# Fitting a minibinder to a bacterial DsbA family oxidoreductase

The surface this binder covers is a largely hydrophobic patch of helices and loops, edged with polar and charged side chains. It belongs to a bacterial DsbA family oxidoreductase, and the binder is a 68-residue miniprotein.

Target sequence: MGKTELAVTVFSDYICPFCYIGDRRLSRLAEHFDLKVDWRYLEIHPDTPSEGMPVSDLGYPPEQWRKMMEHLSRMASEENISLAEREITTNSHRALLLAEAAKEEGAEVFCSLSGKLFGAFFGEGRNIGDDSVLRALAEEAGVRPEVVERAWSEQAYEEKLRSNREFAAQLGITGVPTFLIGNRILAGAVPAEMLLAAARESRTSSL

Starting binder: MDDEKDYVPAMFPDPEDNAPIMVLVGRSKDDPSVFYAISPANKKPSEKLKEKIRKFLEQYGLDLDDFL

Here is the predicted structure of the unmutated complex.
Amino acid sequence: MGKTELAVTVFSDYICPFCYIGDRRLSRLAEHFDLKVDWRYLEIHPDTPSEGMPVSDLGYPPEQWRKMMEHLSRMASEENISLAEREITTNSHRALLLAEAAKEEGAEVFCSLSGKLFGAFFGEGRNIGDDSVLRALAEEAGVRPEVVERAWSEQAYEEKLRSNREFAAQLGITGVPTFLIGNRILAGAVPAEMLLAAARESRTSSL
Amino acid sequence: MDDEKDYVPAMFPDPEDNAPIMVLVGRSKDDPSVFYAISPANKKPSEKLKEKIRKFLEQYGLDLDDFL
């Protein structure tokens, strides 16, 4: 008998470093469960240009930014995430459409692409708003070129992003990452222990 | 400096389409949770933004008004 199946819904964006941490923390549950993750993409900064923009232009006070980056560094280190010094941020819209379409390629290809999107942006400092970068990552993950083109041309993927915003609003979800496990809504990149506790509660409540 | 281990970070879209707000809730071993947030341009949060942060803090037993 294999691992118990666990359904998890995750609201996420690939330009959110806390979503990267949250994804890694969630993945630890795979030691105990067969995870079935419903990724619901929310675009946290839609006005960013696709060529990217300097992080310094976001207007965060420099000392507060430095302190936040120190906290981020510590949390990433705990999760064995290597962070590049990133000088830009970018628009995630086309990356999110690509990830949505890549679900059709099957779980292995989708999980590979999803991991590459986080890793390229945060680990390598690559602009995941750039179509040429996205095409390269898709090819490396095994996403067929025609699926990439459908991601950016078919209205259905745009409608999915809109549907995610509507669903989040109905649940009072206002930030990322956010996890739904059983009847629990867990806002923020919570420690893996909290995710595991919620997972175990959902199993005992169903008995 | 920071030997606390129970940080919960989140990002919130700004309803006015400025850069997102980054929020961090931390806990010490013997003390109530610590709230730390950064926003663009050192401006006071809008009422819409305050409501988003308030909902997040409520999940951790914190009241935004204790920090304003």

The binder's first strand forms backbone hydrogen bonds with target Val176 and Ala189. Its second strand lays Met22 and Leu24 against a target surface that includes Phe18, Trp65, Met68 and Met75. All structures here are generated by a model, and every effect on binding is predicted from them rather than measured.

Each round places mutations in the current lead, the best binder so far, and compares the result with it. The starting binder is the first lead.

## Round 1: P40I

Q: Binder Pro40, in the third strand, has no lasting contact with the target. What does P40I do?

A: Predicted binding is greatly improved, and the variant becomes the current lead. Ile40 only grazes target Gln64 and Met68, so contacts explain little. The benefit may be structural: proline lacks a backbone NH and suits strands poorly, whereas beta-branched isoleucine favors them.

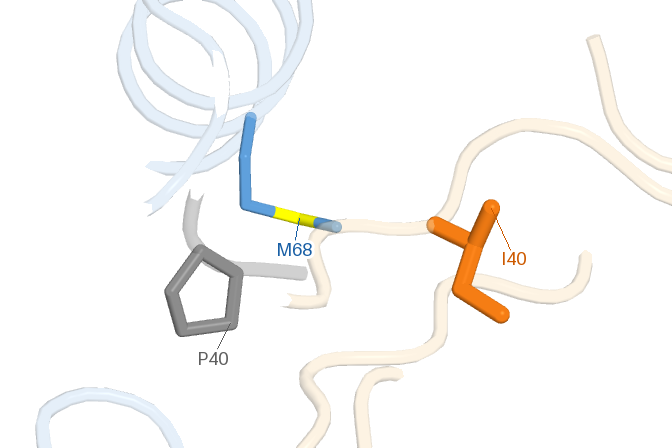
P40I near target Met68, with the old binder laid onto the new pose; the old side chain is gray, the new one orange and the target blue. In every panel, a dashed line is a polar contact in that particular model; a bond that most other predictions lack is treated as absent in the text.

## Round 2: P9L and F12T

Q: In the binder's first strand, Pro9 touches target Phe18, Met75 and Ala189, and Phe12 rests on target Gly175. How do P9L and F12T fare together?

A: The pair severely underperforms in silico and is dropped. The model cannot place this binder reliably, so there are no new contacts to interpret. Crowding by leucine or loss of the aromatic ring could be responsible.

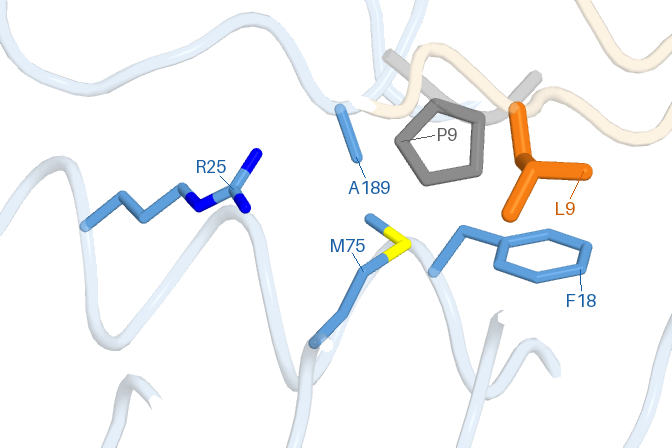
P9L with target Phe18, Arg25, Met75 and Ala189.

## Round 3: P13D and K43R

Q: Binder loop residues Pro13 and Lys43 touch target Ile44 and Gly59, respectively. What follows from P13D with K43R?

A: The variant is a poorer predicted binder, and the current lead stays. Asp13 still meets target Ile44, but Arg43 finds no stable partner, and binder Asn18 loses contacts with target His45 and Asp47. A carboxylate beside a hydrophobic residue may be costly, though neither mutation is tested alone.

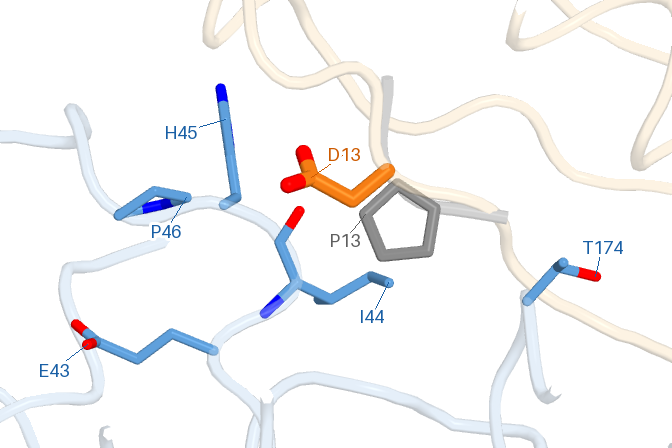
P13D with target Glu43, Ile44, His45, Pro46 and Thr174.

## Round 4: Y7E

Q: Binder Tyr7, in the first strand, lies against target His71 and Met75 and has a backbone hydrogen bond to target Arg25. What is the effect of Y7E?

A: Predicted binding is essentially unchanged, and tyrosine is retained. Glu7 keeps the backbone bond and gives up target Met75, while adding a hydrogen bond to target His71 and a salt bridge with target Arg74. The polar gains plausibly offset the lost packing.

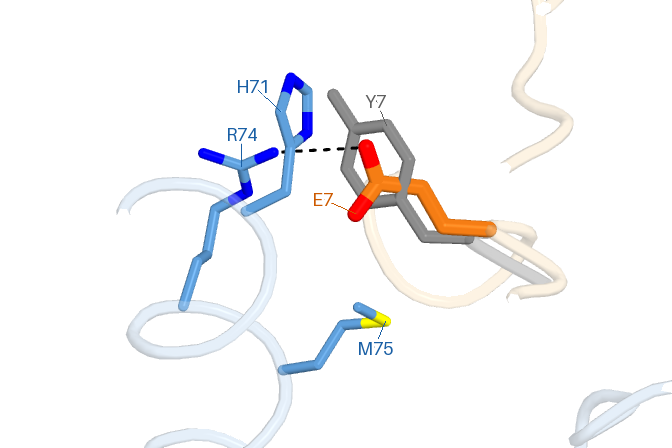
Y7E with target His71, Arg74 and Met75.

## Round 5: N42D

Q: Binder Asn42, in a loop, brushes target Tyr60, Pro61 and Gln64. How does N42D compare?

A: It is computed to be unfavorable and is not kept. Asp42 makes a backbone hydrogen bond to target Gln64 but no salt bridge. The two side chains are similar in size, so the likely cost is a charge without a partner.

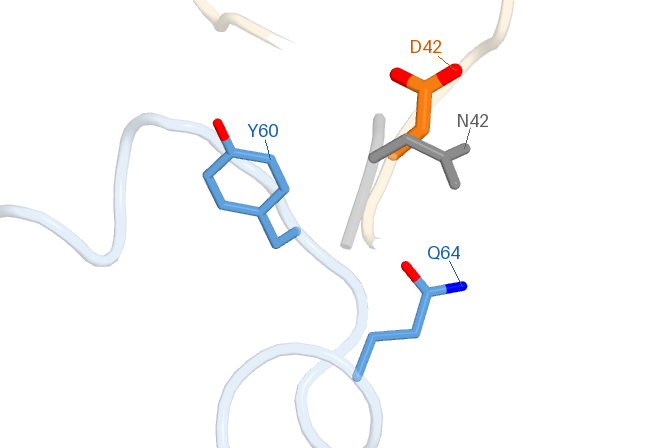
N42D with target Tyr60 and Gln64.

## Round 6: V8I

Q: Binder Val8, in the first strand, sits against target Gly188, Val190 and Pro191. What happens when V8I adds a carbon?

A: The variant outperforms the current lead in silico and replaces it. Ile8 touches the same residues, and binder Met22 now reaches target Met69. Isoleucine probably fills this nonpolar spot more fully while keeping the branching that suits a strand.

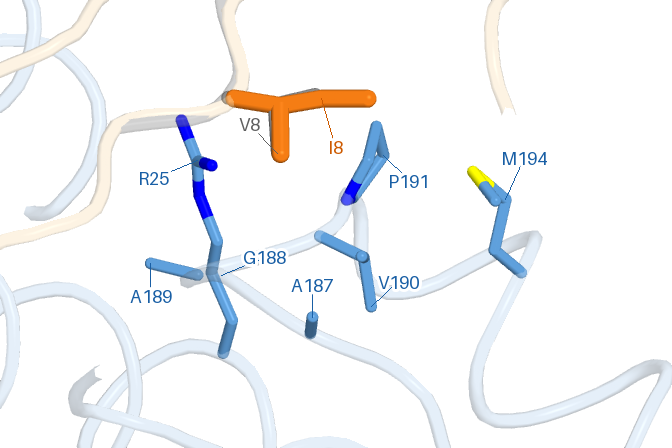
V8I with target Arg25, Ala187 through Pro191, and Met194.

## Round 7: M11V and N18G

Q: Binder Met11, in the first strand, nestles against target Cys16, Pro17, Phe18 and Ile44. Binder Asn18, in a loop, hydrogen-bonds with target His45, Asp47 and Thr48. What do M11V and N18G do?

A: Predicted binding is reduced, and neither is kept. Val11 preserves the backbone bond to target Val176 but misses target Pro17, while Gly18 only skims target His45. Either shortened side chain could contribute.

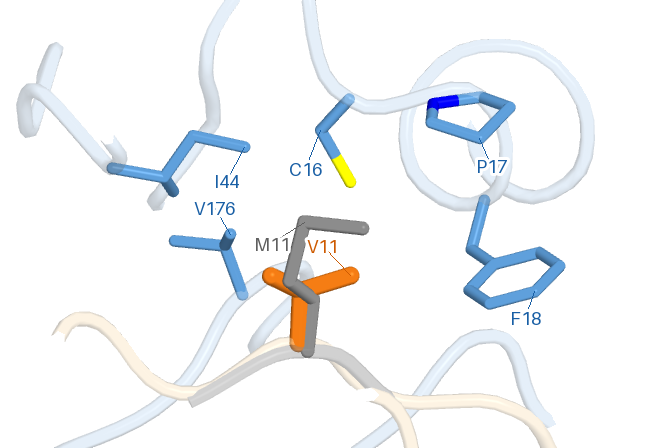
M11V with target Cys16, Pro17, Phe18, Ile44 and Val176.

## Round 8: N42T

Q: In the current lead, binder Asn42 has a backbone hydrogen bond to target Gln64. What comes of N42T?

A: The two perform about equally in silico, so the lead stands. Thr42 makes the same bond, and binder Ala19 gains contact with target Tyr60. A bond made through the backbone can presumably tolerate another small, neutral side chain.

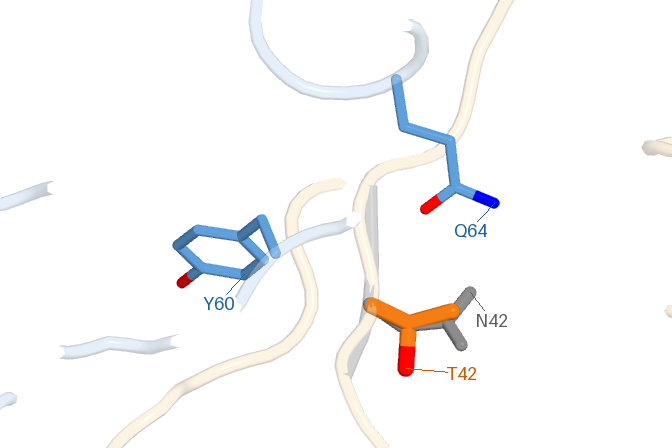
N42T with target Tyr60 and Gln64.

## Round 9: P9G and N18G

Q: Binder Pro9 touches target Phe18, Met75 and Ala189, while binder Asn18 engages target His45, Asp47 and Thr48. What if P9G and N18G remove both side chains?

A: The pair is computed to be roughly neutral and is not adopted. The glycines keep only the backbone bonds, to target Ala189 and His45. Elsewhere, binder Leu24 reaches target Phe18 and binder Lys52 gains a backbone bond to target Thr174, which may compensate.

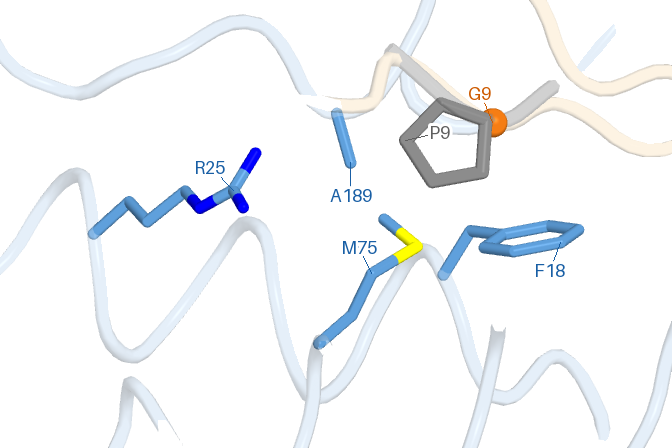
P9G with target Phe18, Arg25, Met75 and Ala189.

## Round 10: A10S and R27L

Q: Binder Ala10, in the first strand, lightly contacts target Phe18, Val176 and Gly188. Binder Arg27, in the second, leans on target Met194. How does A10S with R27L fare?

A: This is a much poorer predicted binder, and it is discarded. No dependable bound arrangement emerges, leaving the cause open. Serine may put a hydroxyl in a tight nonpolar space, or losing arginine may disturb the binder's sheet.

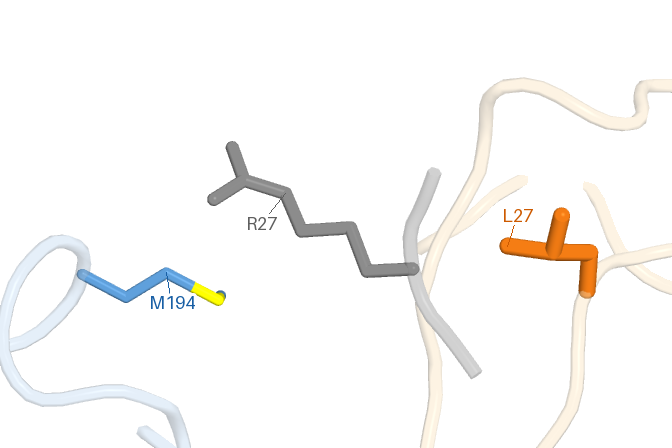
R27L near target Met194, with the variant laid onto the earlier design's pose.

## Round 11: M11Y and R27W

Q: Binder Met11 contacts target Cys16, Pro17, Phe18 and Ile44, and binder Arg27 contacts target Met194. What do the aromatic mutations M11Y and R27W bring?

A: They are computed to be strongly unfavorable, so the current lead remains. Tyr11 keeps methionine's partners and Trp27 adds target Pro191, but binder Met22 and Ala41 lose target Met69 and Gln64, respectively. One or both bulky rings may shift the binder on its site.

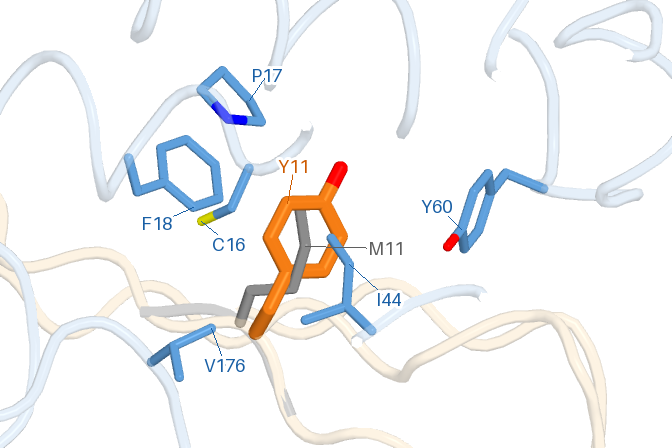
M11Y with target Cys16, Pro17, Phe18, Ile44, Tyr60 and Val176.

## Round 12: M11V

Q: Binder Met11 spans target Cys16, Pro17, Phe18 and Ile44. What does M11V do alone?

A: Predicted binding is sharply reduced, and methionine stays. Val11 loses target Pro17 and Ile44, and binder Asn18 loses its bonds to target His45 and Asp47, despite some new packing elsewhere. Valine seems too short for this pocket. The contacts do not explain why the penalty is milder alongside N18G.

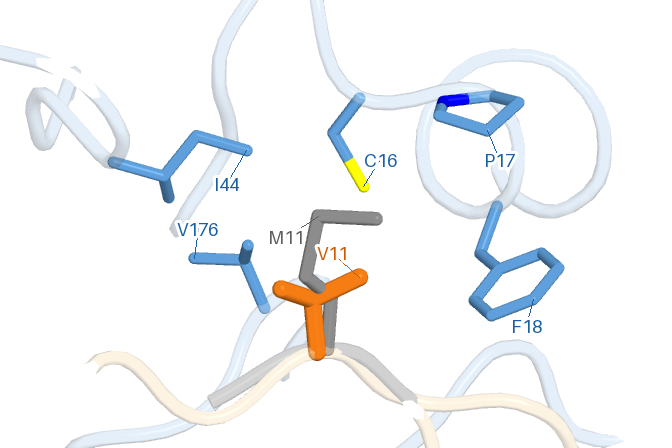
M11V with target Cys16, Pro17, Phe18, Ile44 and Val176.

## Round 13: Q59R

Q: Gln59, in the binder's helix, just reaches target Ala187. What is the result of Q59R?

A: It underperforms in silico and is set aside. Arg59 rests on target Ile185 and binder Ile40 gains packing, but binder Met22 and Arg27 part from target Met69 and Met194, respectively. Those methionine contacts may be worth more than their replacements.

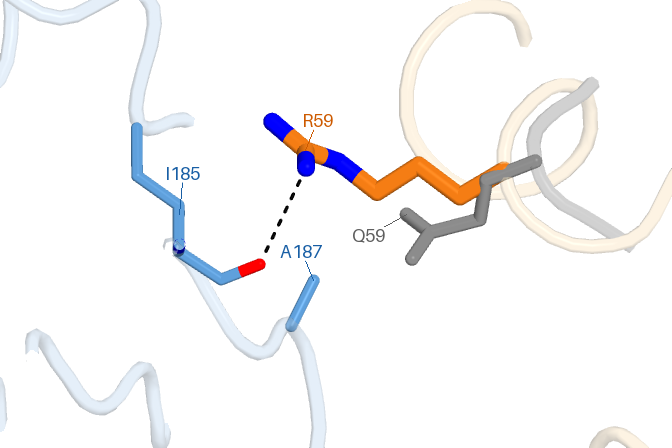
Q59R with target Ile185 and Ala187.

## Round 14: I40L

Q: Binder Ile40 makes only glancing contact with target Gln64 and Met68. How does I40L, a swap between isomers, compare?

A: The leucine variant is a poorer predicted binder, so isoleucine stays. Leu40 actually touches more of the target, meeting Tyr60, Gln64, Trp65 and Met68, while binder Asp6 and Asn18 lose contacts. As in round 1, supporting the strand may matter more here than direct packing.

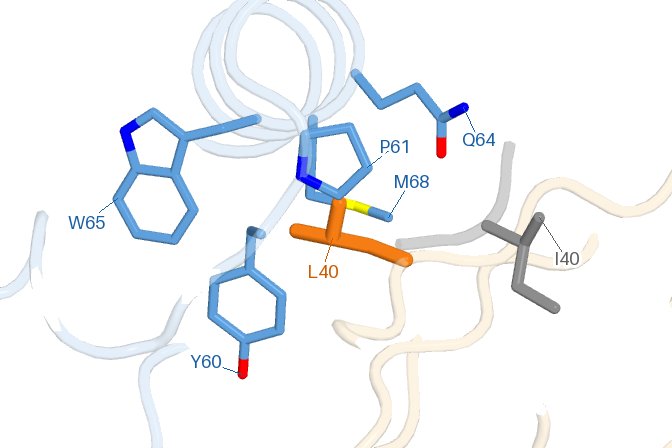
I40L with target Tyr60, Pro61, Gln64, Trp65 and Met68.

## Round 15: M11V and A19P

Q: Binder Met11 lies among target Cys16, Pro17, Phe18 and Ile44, and binder loop residue Ala19 touches target Leu58. What happens with M11V and A19P?

A: The pair underperforms by a wide margin in silico and is dropped. Val11 again misses target Pro17, Pro19 meets target Tyr60, and binder Asn18 loses bonds to target Asp47 and Thr48. M11V alone does comparable harm, so proline's effect is unclear.

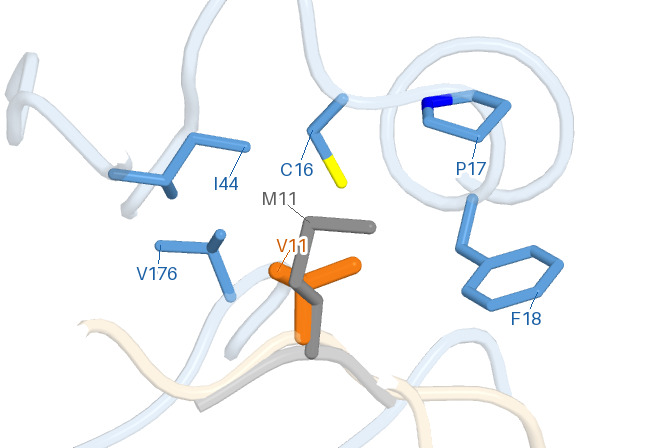
M11V with target Cys16, Pro17, Phe18, Ile44 and Val176.

## Round 16: E4V and N42T

Q: Binder Glu4, in a loop, has no persistent target contact, and binder Asn42 has a backbone bond to target Gln64. What do E4V and N42T do together?

A: Predicted binding is improved, and both enter the current lead. Val4 still has no steady partner, and Thr42 keeps the bond. Binder Ala19 gains target Tyr60, binder Asp17 approaches the like-charged target Asp47, and binder Asn18 loses contacts. Since N42T alone is neutral, the gain likely comes from E4V or the combination, but the contacts offer no clear reason.

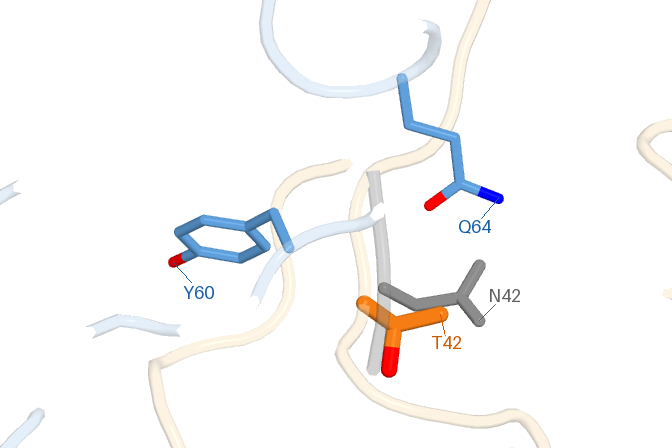
N42T with target Tyr60 and Gln64.

## Round 17: P9G

Q: Binder Pro9 still rests against target Phe18, Met75 and Ala189. What does P9G do by itself?

A: Predicted binding is about the same, and proline is retained. Gly9 loses the packing but holds the backbone bond to target Ala189. Binder Leu24 again picks up target Phe18, suggesting that a neighbor can cover for the missing ring.

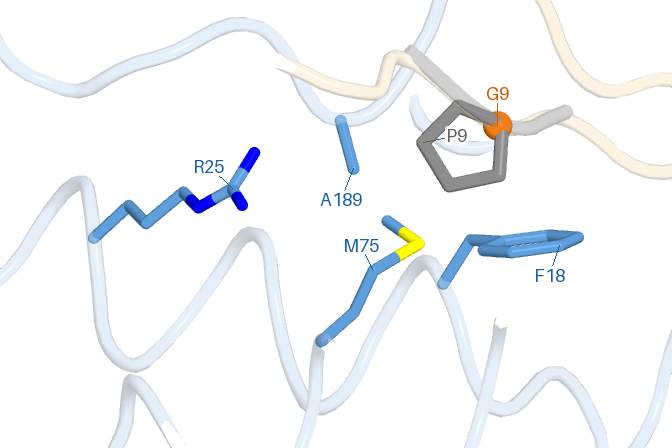
P9G with target Phe18, Arg25, Met75 and Ala189.

## Round 18: M11I

Q: Binder Met11 touches target Cys16, Pro17, Phe18 and Ile44. How does M11I, similar in size but branched, fare?

A: It is computed to be unfavorable and is not adopted. Ile11 keeps the backbone bond to target Val176 and adds packing there, but misses target Pro17, as valine does. Methionine's long, flexible chain probably fits the pocket more closely.

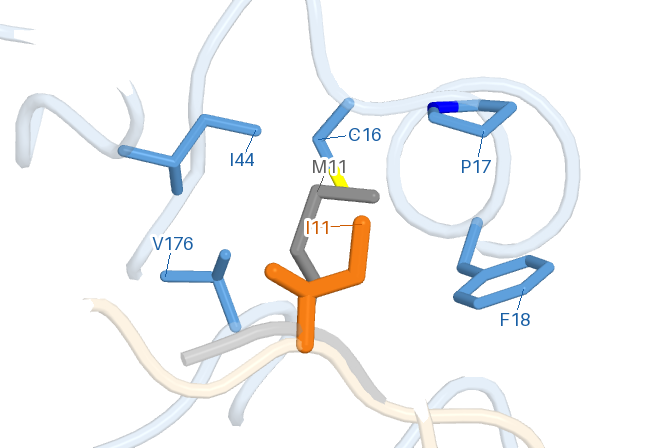
M11I with target Cys16, Pro17, Phe18, Ile44 and Val176.

## The resulting design

The best design overall is the lead from round 16, carrying E4V, V8I, P40I and N42T. It is a far better predicted binder than the start, and its interface is modelled with confidence.

Final binder: MDDVKDYIPAMFPDPEDNAPIMVLVGRSKDDPSVFYAISIATKKPSEKLKEKIRKFLEQYGLDLDDFL

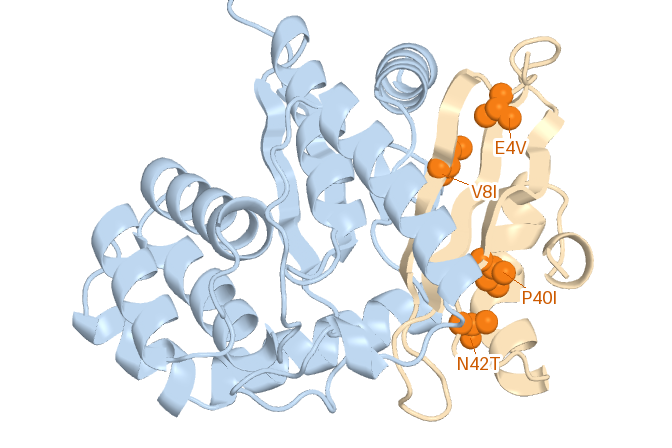
The whole final complex, with the target pale blue, the binder pale orange and side chains that differ from the start as orange spheres.

## What this target wants from a binder

The predictions favor a binder strand that pairs its backbone with target Val176 and Ala189. On that strand, they prefer isoleucine to valine at position 8, against target Val190 and Pro191, and slender methionine at position 11, reaching target Pro17 and Ile44. Binder Met22 and Leu24 cover the target's neighboring aromatic and methionine side chains, although no mutation tests them.

At binder position 40, isoleucine is favored over proline and leucine, probably for its support of the strand. Position 42 suits a small, neutral polar residue, and threonine there is favorable together with valine at position 4. Position 7 accepts tyrosine or glutamate, and position 9 proline or glycine, with their backbone bonds intact.

The predictions argue against beta-branched residues at binder position 11, aspartate at 42 and arginine at 59. They also disfavor P9L with F12T, P13D with K43R, A10S with R27L, and M11Y with R27W, without showing which member of each pair is responsible. Added contacts at one position are a poor guide when the rest of the interface loses its fit.